Mutating a minibinder against a Nostocales monooxygenase

The target is a monooxygenase from Nostocales: MGLKLLQINFPFNGPWGNEMAQAYSELAHKLSETPGLLCKIWIENPNYGETGGIYLFEDTSSLDTFLTEHITRLKSFGIENISAKQFDVNEQLTQITGEKLNWGTFSS

The starting minibinder is: MSEEEEKERLKAAARAQIEAAIAEIKALGDEKAYEKLKPILEKIKGDISLWEATMYLSYVKMNLEKVKAAQQ

Modelled complex:
């Protein structure tokens, strides 16, 4: 399986936690329709003043299309210092450590 | 209060905080920060979602904090 991971972080000053969920639920519903996106883990750290996501994509093409649109969108808000990194997933190792998350469902 | 009414209330609060933060930057005399952020005032007048308003607010608040720190 050619799973790809996109890691995005950027400076952020809130909201956090439950307030983040309330403010961003509409976006999360729209993101669930993103072609090739299998999962987004929403990440936040108020102590670092950072937010972002870990995105799992089924292929490189879907990731690249999303990244181009998403970076443009983030820049339109004035956001600077966006960190965006792409990784291949070592699926053999991840499957071994992913049993509690039922990792195998991402291969279907 | 309905979810839709709560979202509109939160958007209005976010707009007010954005406006207040940009006005404070202007009052502190940081012309570069003010000119950089002033276009946001027009963007928030339009039809925006709650999450978009919070993105603008986060950016403006971070800049206000930088302006205040620079004056210490």
């Amino acid at each position: 399986m050619g799973l790809k991971l996109l890691q995005i972080n950027f400076p952020f000053n809130g909201p956090w936690g439950n307030e983040m969920a309330q403010a961003y639920s509409e976006l999360a519903h729209k993101l669930s329709e993103t072609p090739g996106l299998l999962c987004k883990i929403w990440i936040e750290n108020p102590n670092y003043g950072e937010t972002g996501g870990i995105y799992l994509f089924e292929d490189t093409s879907s990731l690249d299309t999303f990244l181009t649109e998403h970076i443009t969108r983030l820049k339109s808000f004035g956001i600077e210092n966006i960190s965006a990194k792409q990784f291949d997933v070592n699926e053999q190792l991840t499957q071994i450590t992913g049993e509690k998350l039922n990792w195998g469902t991402f291969s279907s | 209060m309905s979810e839709e009414e709560e979202k509109e209330r939160l958007k209005a609060a976010a707009r007010a905080q954005i406006e207040a933060a940009i006005a404070e930057i202007k009052a502190l005399g940081d012309e570069k920060a003010y000119e950089k952020l002033k276009p946001i005032l027009e963007k928030i007048k339009g039809d925006i979602s709650l999450w978009e308003a919070t993105m603008y607010l986060s950016y403006v608040k971070m800049n206000l904090e930088k302006v205040k720190a620079a004056q210490q």

All structures and binding effects described here are computed, and none has been measured in a laboratory.

1. Glu52→Lys/Ser58→Asn. In the starting binder, our first baseline, Glu52 lies against target Phe77, while Ser58 touches target Phe12 and hydrogen-bonds to the Asn13 backbone. Predicted affinity is far lower. No reliable binding pose emerges, and either the charge reversal or the bulkier amide could be responsible.

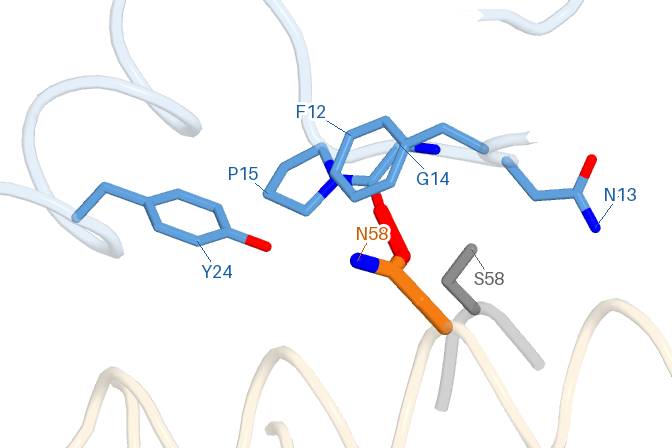
Ser58→Asn, with the old side chain gray, the new one orange, and target residues including Phe12 and Asn13 blue. The close-ups each come from a single predicted structure, whose polar contacts are dashed; the text follows the consensus of the predictions, so the two can differ.

2. Met55→Ile/Met62→Leu. On the binder's third helix, Met55 contacts target Phe10, Tyr24, Phe77 and Ile79, and Met62 contacts target Pro11. The pair is expected to hurt. Leu62 adds a contact with target Asn13, but Ile55 misses Phe10, and binder Thr54 stops packing against target Tyr24. Shorter, branched isoleucine may fit this hydrophobic patch less well.

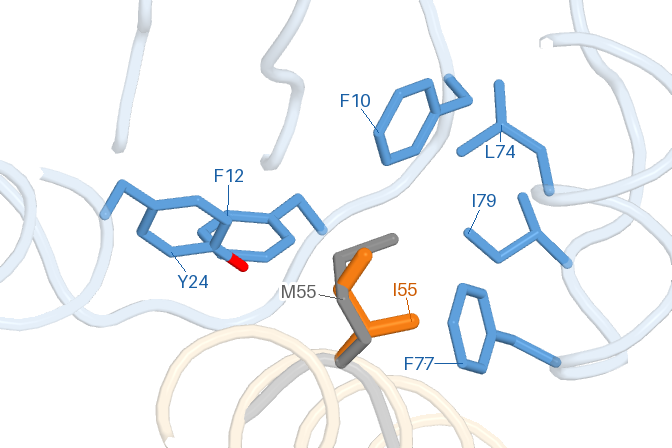
Met55→Ile among target Phe10, Tyr24, Phe77 and Ile79.

3. Glu52→Ser/Tyr56→Phe. Both original side chains rest on target Phe77. Predicted affinity falls sharply. The complex has no dependable structure, so contacts cannot tell us whether losing the carboxylate or the tyrosine hydroxyl matters more.

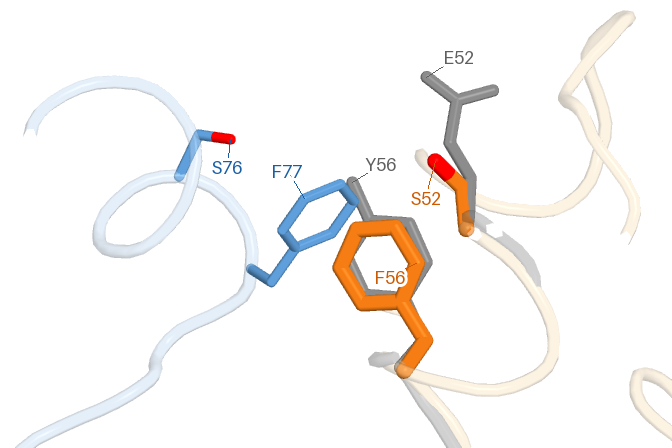
Glu52→Ser/Tyr56→Phe overlaid on the baseline pose near target Ser76 and Phe77.

4. Tyr56→Phe/Tyr59→Arg. These tyrosines touch target Phe77 and Gly78, respectively. The mutant has lower predicted affinity. Arg59 hydrogen-bonds to the backbone of both target residues, but binder Thr54 and Lys61 lose packing against target Tyr24 and Asn13. Phe56 still meets target Phe77, which points to Glu52→Ser as the likelier problem in mutant 3.

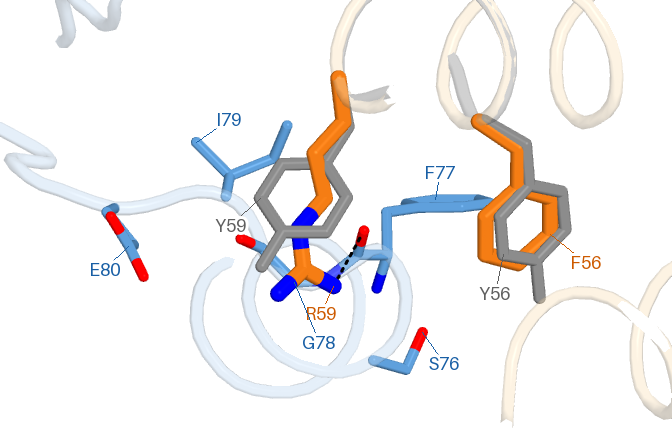
Tyr56→Phe/Tyr59→Arg along target Ser76 to Glu80.

5. Glu52→Phe/Tyr59→Met. The outgoing residues sit against target Phe77 and Gly78. This combination is expected to hurt badly, and the binder cannot be placed with confidence. That has now happened with three different replacements of Glu52, suggesting it matters, though its packing alone does not explain why.

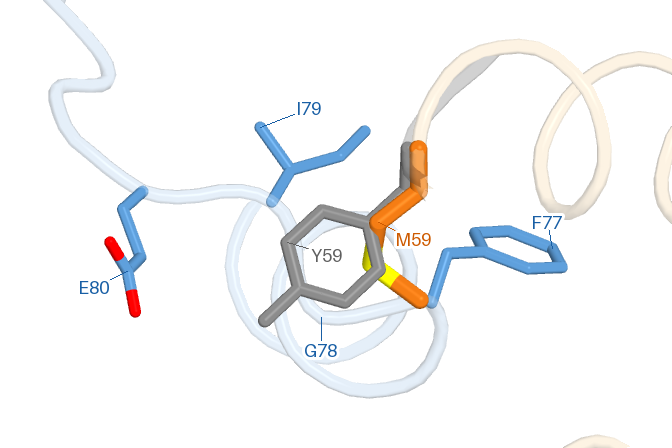
Tyr59→Met overlaid on the baseline pose near target Gly78 and Ile79.

6. Glu6→Asp/Trp51→Phe. Glu6, on the first helix, only grazes target Gln22. Trp51 contacts target Tyr24, Leu27, Arg73 and Phe77, and its backbone hydrogen-bonds to that of target Ala23. Predicted affinity is much lower, with no trustworthy pose. The smaller ring probably cannot cover the surface that the indole does.

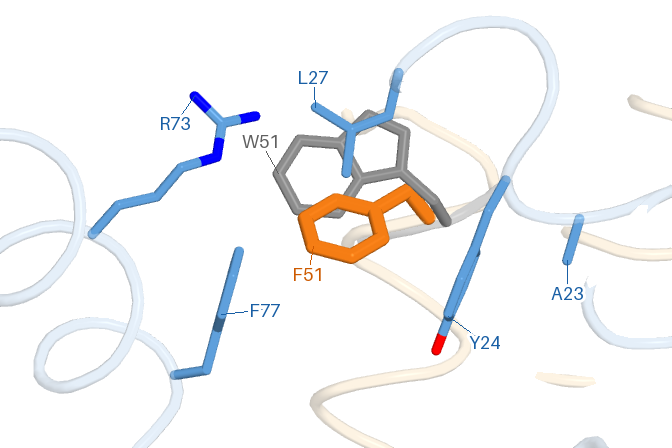
Trp51→Phe among target Tyr24, Leu27, Arg73 and Phe77.

7. Tyr59→Leu/Lys61→Arg. Tyr59 covers target Gly78, and Lys61 leans on target Asn13. Predicted affinity is essentially unchanged, and the baseline stays. Leu59 keeps its contact while Arg61 only brushes its partner, so position 59 seems not to need a ring. Binder Thr54 again loses its packing on target Tyr24, apparently at little cost.

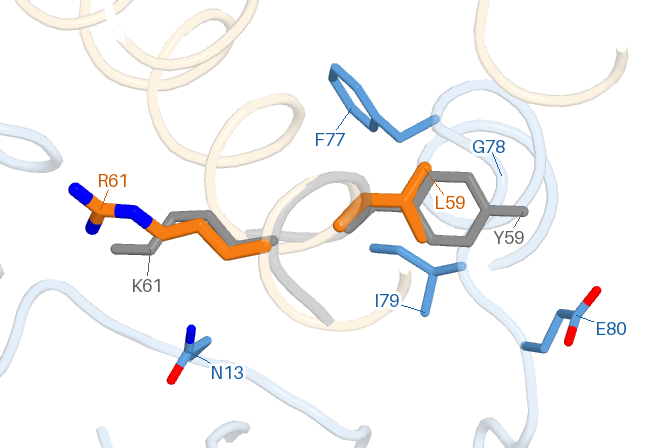
Tyr59→Leu/Lys61→Arg near target Gly78 and Asn13.

8. Met55→Asp/Met62→Gln. Met55 occupies the hydrophobic patch around target Phe10 and Phe77, and Met62 meets target Pro11. Predicted affinity drops steeply, and the binding pose becomes uncertain. Stripping water from a carboxylate to set it among aromatic rings is costly, making Asp55 the main suspect.

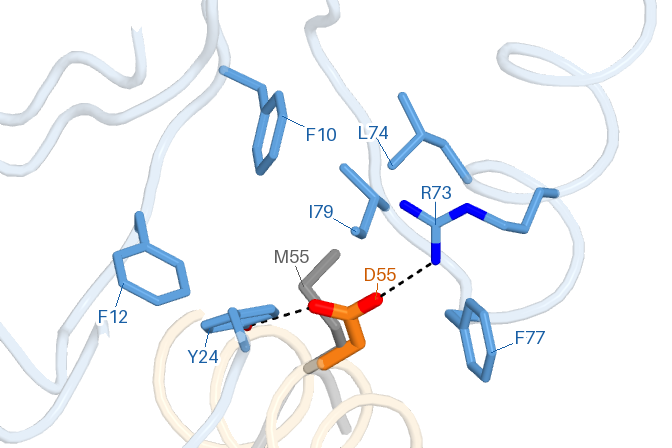
Met55→Asp among target Phe10, Tyr24, Phe77 and Ile79.

9. Lys36→Leu/Leu50→Ile. Lys36, on the second helix, just reaches target Glu80, and Leu50 sits on target Ala23. These mutations are expected to hurt. Leu36 makes no lasting contact, while Ile50 keeps its partner. Binder Lys7 gains a salt bridge to target Glu26, but binder Thr54 loses its hydrogen bond to target Tyr24, perhaps reflecting a shift in how the helix sits.

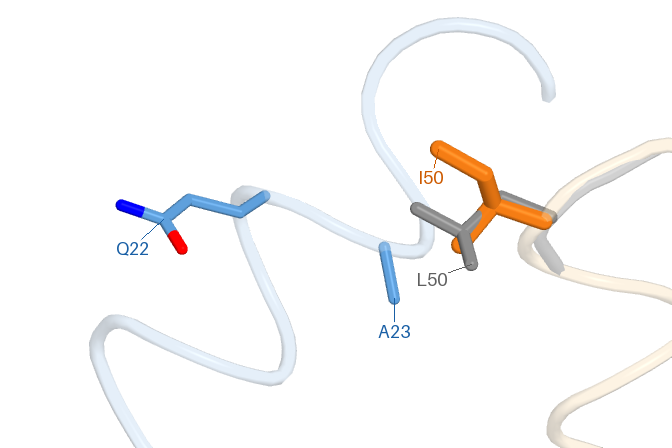
Leu50→Ile beside target Gln22 and Ala23.

10. Met55→Asn/Lys61→Asn. Met55 nestles among the target's aromatic rings, and Lys61 touches target Asn13. The result is far lower predicted affinity, without a reliable pose. Even an uncharged polar group seems a poor match for the patch around binder position 55, though the second mutation may contribute.

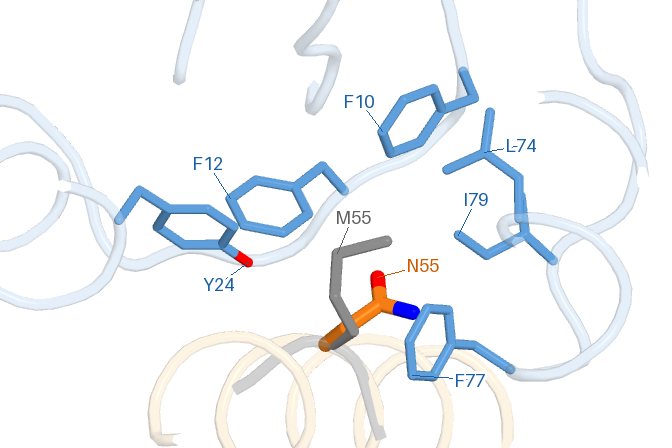
Met55→Asn overlaid on the baseline pose near target Phe10, Tyr24 and Phe77.

11. Thr54→Ser/Tyr59→Phe. Thr54 touches target Pro15 and Tyr24, hydrogen-bonding to the latter, and Tyr59 lies over target Gly78. Predicted affinity is higher, and this mutant becomes the baseline. Ser54 keeps both interactions with target Tyr24 but leaves Pro15, and Phe59 stays on target Gly78. The removed methyl and hydroxyl look dispensable, but the contacts do not explain the gain.

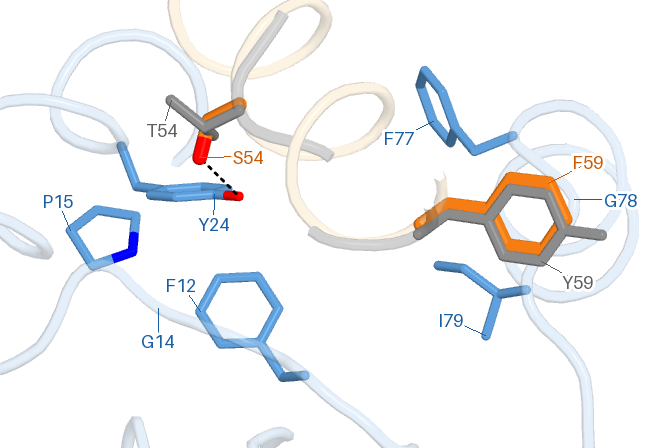
Thr54→Ser/Tyr59→Phe near target Pro15, Tyr24 and Gly78.

12. Ser49→Asp/Ser58→Ala. Ser49, in a loop, skims target Glu26, while Ser58 touches target Phe12 and bonds to the Asn13 backbone. The pair is expected to hurt severely. Asp49 puts a negative charge beside target Glu26, Ala58 keeps its packing but lacks the bonding hydroxyl, and binder Trp51 loses its backbone bond to target Ala23. Repulsion and lost hydrogen bonds could both matter.

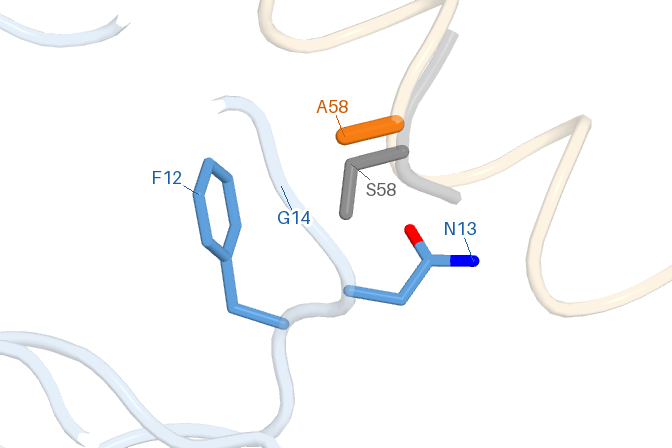
Ser58→Ala beside target Phe12, Asn13 and Gly14.

13. Ile40→Thr/Phe59→Val. Ile40, on the second helix, has no persistent target contact, and Phe59 rests on target Gly78. This pair is expected to help, and both mutations join the baseline. Val59 touches target Gly78 and Ile79, taking over the latter from binder Met55, and binder Lys36 forms a salt bridge with target Glu80. A smaller side chain may let this target loop settle closer, but neither mutation is tested alone.

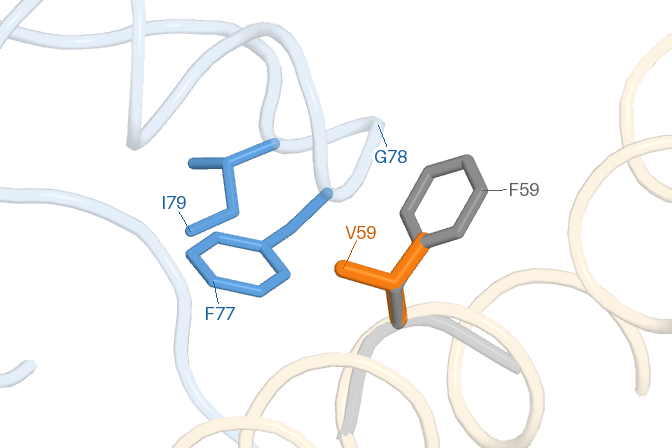
Phe59→Val beside target Phe77, Gly78 and Ile79.

14. Leu50→Met/Trp51→Arg. Leu50 contacts target Ala23, and Trp51 spans target Tyr24, Leu27, Arg73 and Phe77. Predicted affinity is much lower. Met50 keeps its contact and binder Lys7 pairs with target Glu26, but Arg51 loses target Phe77 and sits close to Arg73. Lost aromatic packing and repulsion between positive charges are the likely causes.

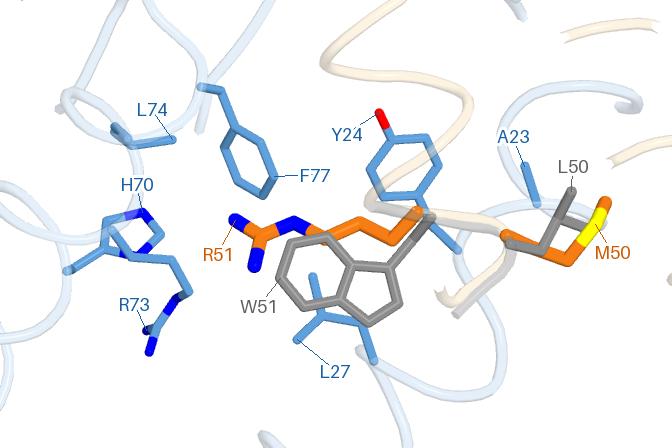
Leu50→Met/Trp51→Arg near target Ala23, Tyr24, Arg73 and Phe77.

15. Trp51→Val/Ser58→Leu. Trp51 bridges the target helices carrying Tyr24 and Phe77, and Ser58 bonds to the target's Asn13 backbone. A large fall in predicted affinity follows, with no credible pose. Valine is probably too small to replace the indole, and leucine's side chain cannot hydrogen-bond.

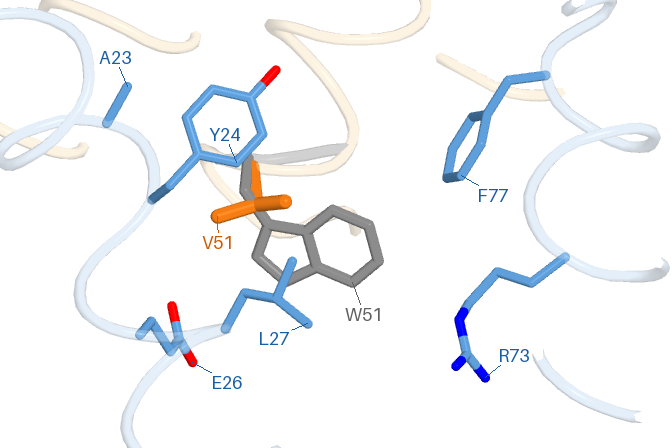
Trp51→Val overlaid on the baseline pose near target Tyr24, Leu27 and Phe77.

16. Leu50→Lys/Met55→Lys. Leu50 touches target Ala23, and Met55 touches target Phe10, Tyr24 and Phe77. The lysines are expected to hurt greatly. The binder's placement is unresolved, plausibly because both mutations bring charge onto nonpolar surfaces.

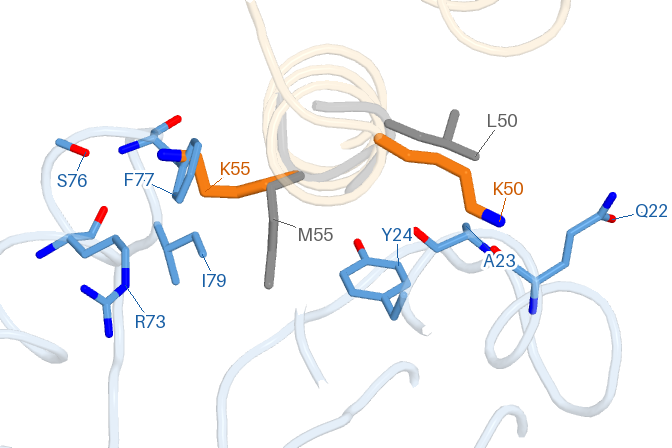
Leu50→Lys/Met55→Lys overlaid on the baseline pose near target Ala23, Tyr24 and Phe77.

17. Leu10→Ile/Leu50→Phe. Leu10 lightly contacts target Gln22, and Leu50 lies against target Ala23. Predicted affinity is far below the baseline's. Ile10 has no stable contact and Phe50 only grazes target Ala23. Binder Met55 regains target Ile79, but binder Trp51 loses its backbone hydrogen bond, suggesting that the bulky ring displaces the start of the third helix.

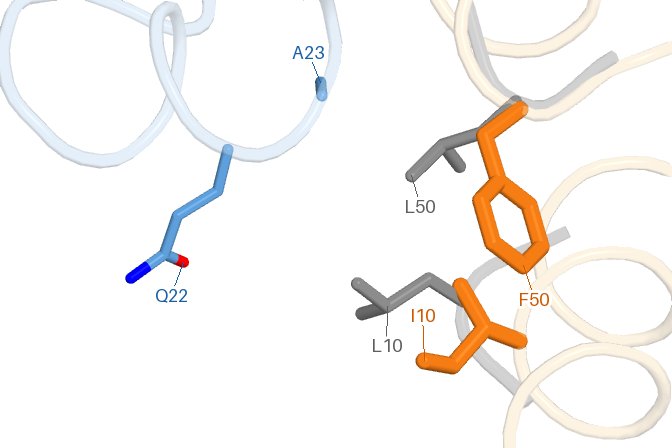
Leu10→Ile/Leu50→Phe beside target Gln22 and Ala23.

The best design is mutant 13, which carries Ile40→Thr/Thr54→Ser/Tyr59→Val relative to the start and has far higher predicted affinity, with a confidently modelled interface. Its sequence is: MSEEEEKERLKAAARAQIEAAIAEIKALGDEKAYEKLKPTLEKIKGDISLWEASMYLSVVKMNLEKVKAAQQ

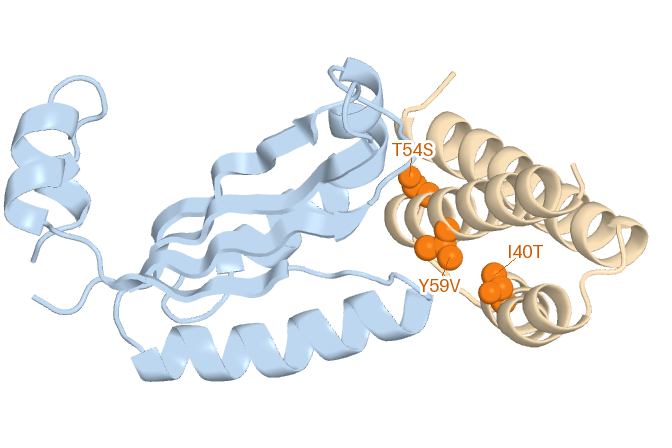
The final complex, with the target pale blue, the binder pale orange, and side chains that differ from the start as orange spheres.

Against this target, the predictions favor a binder helix that covers the hydrophobic surface around target Tyr24 and Phe77. Its core is a large aromatic at binder position 51 (Trp) and a long, flexible nonpolar side chain at 55 (Met), flanked by Leu50, Glu52 and an aromatic at 56. Small hydroxyl residues at 54 and 58 supply hydrogen bonds to target Tyr24 and the Asn13 backbone. At the edges, the favored design sets compact Val59 against target Gly78 and Ile79, pairs Lys36 with target Glu80, and lays Lys61 and Met62 along the target's Pro11 to Asn13.

The predictions argue against shrinking or charging binder position 51, making 55 polar or charged, replacing Leu50, Glu52 or Ser58, and putting like charges beside target Glu26 or Arg73. Because every mutant changes two residues, each of these single-position preferences is an inference.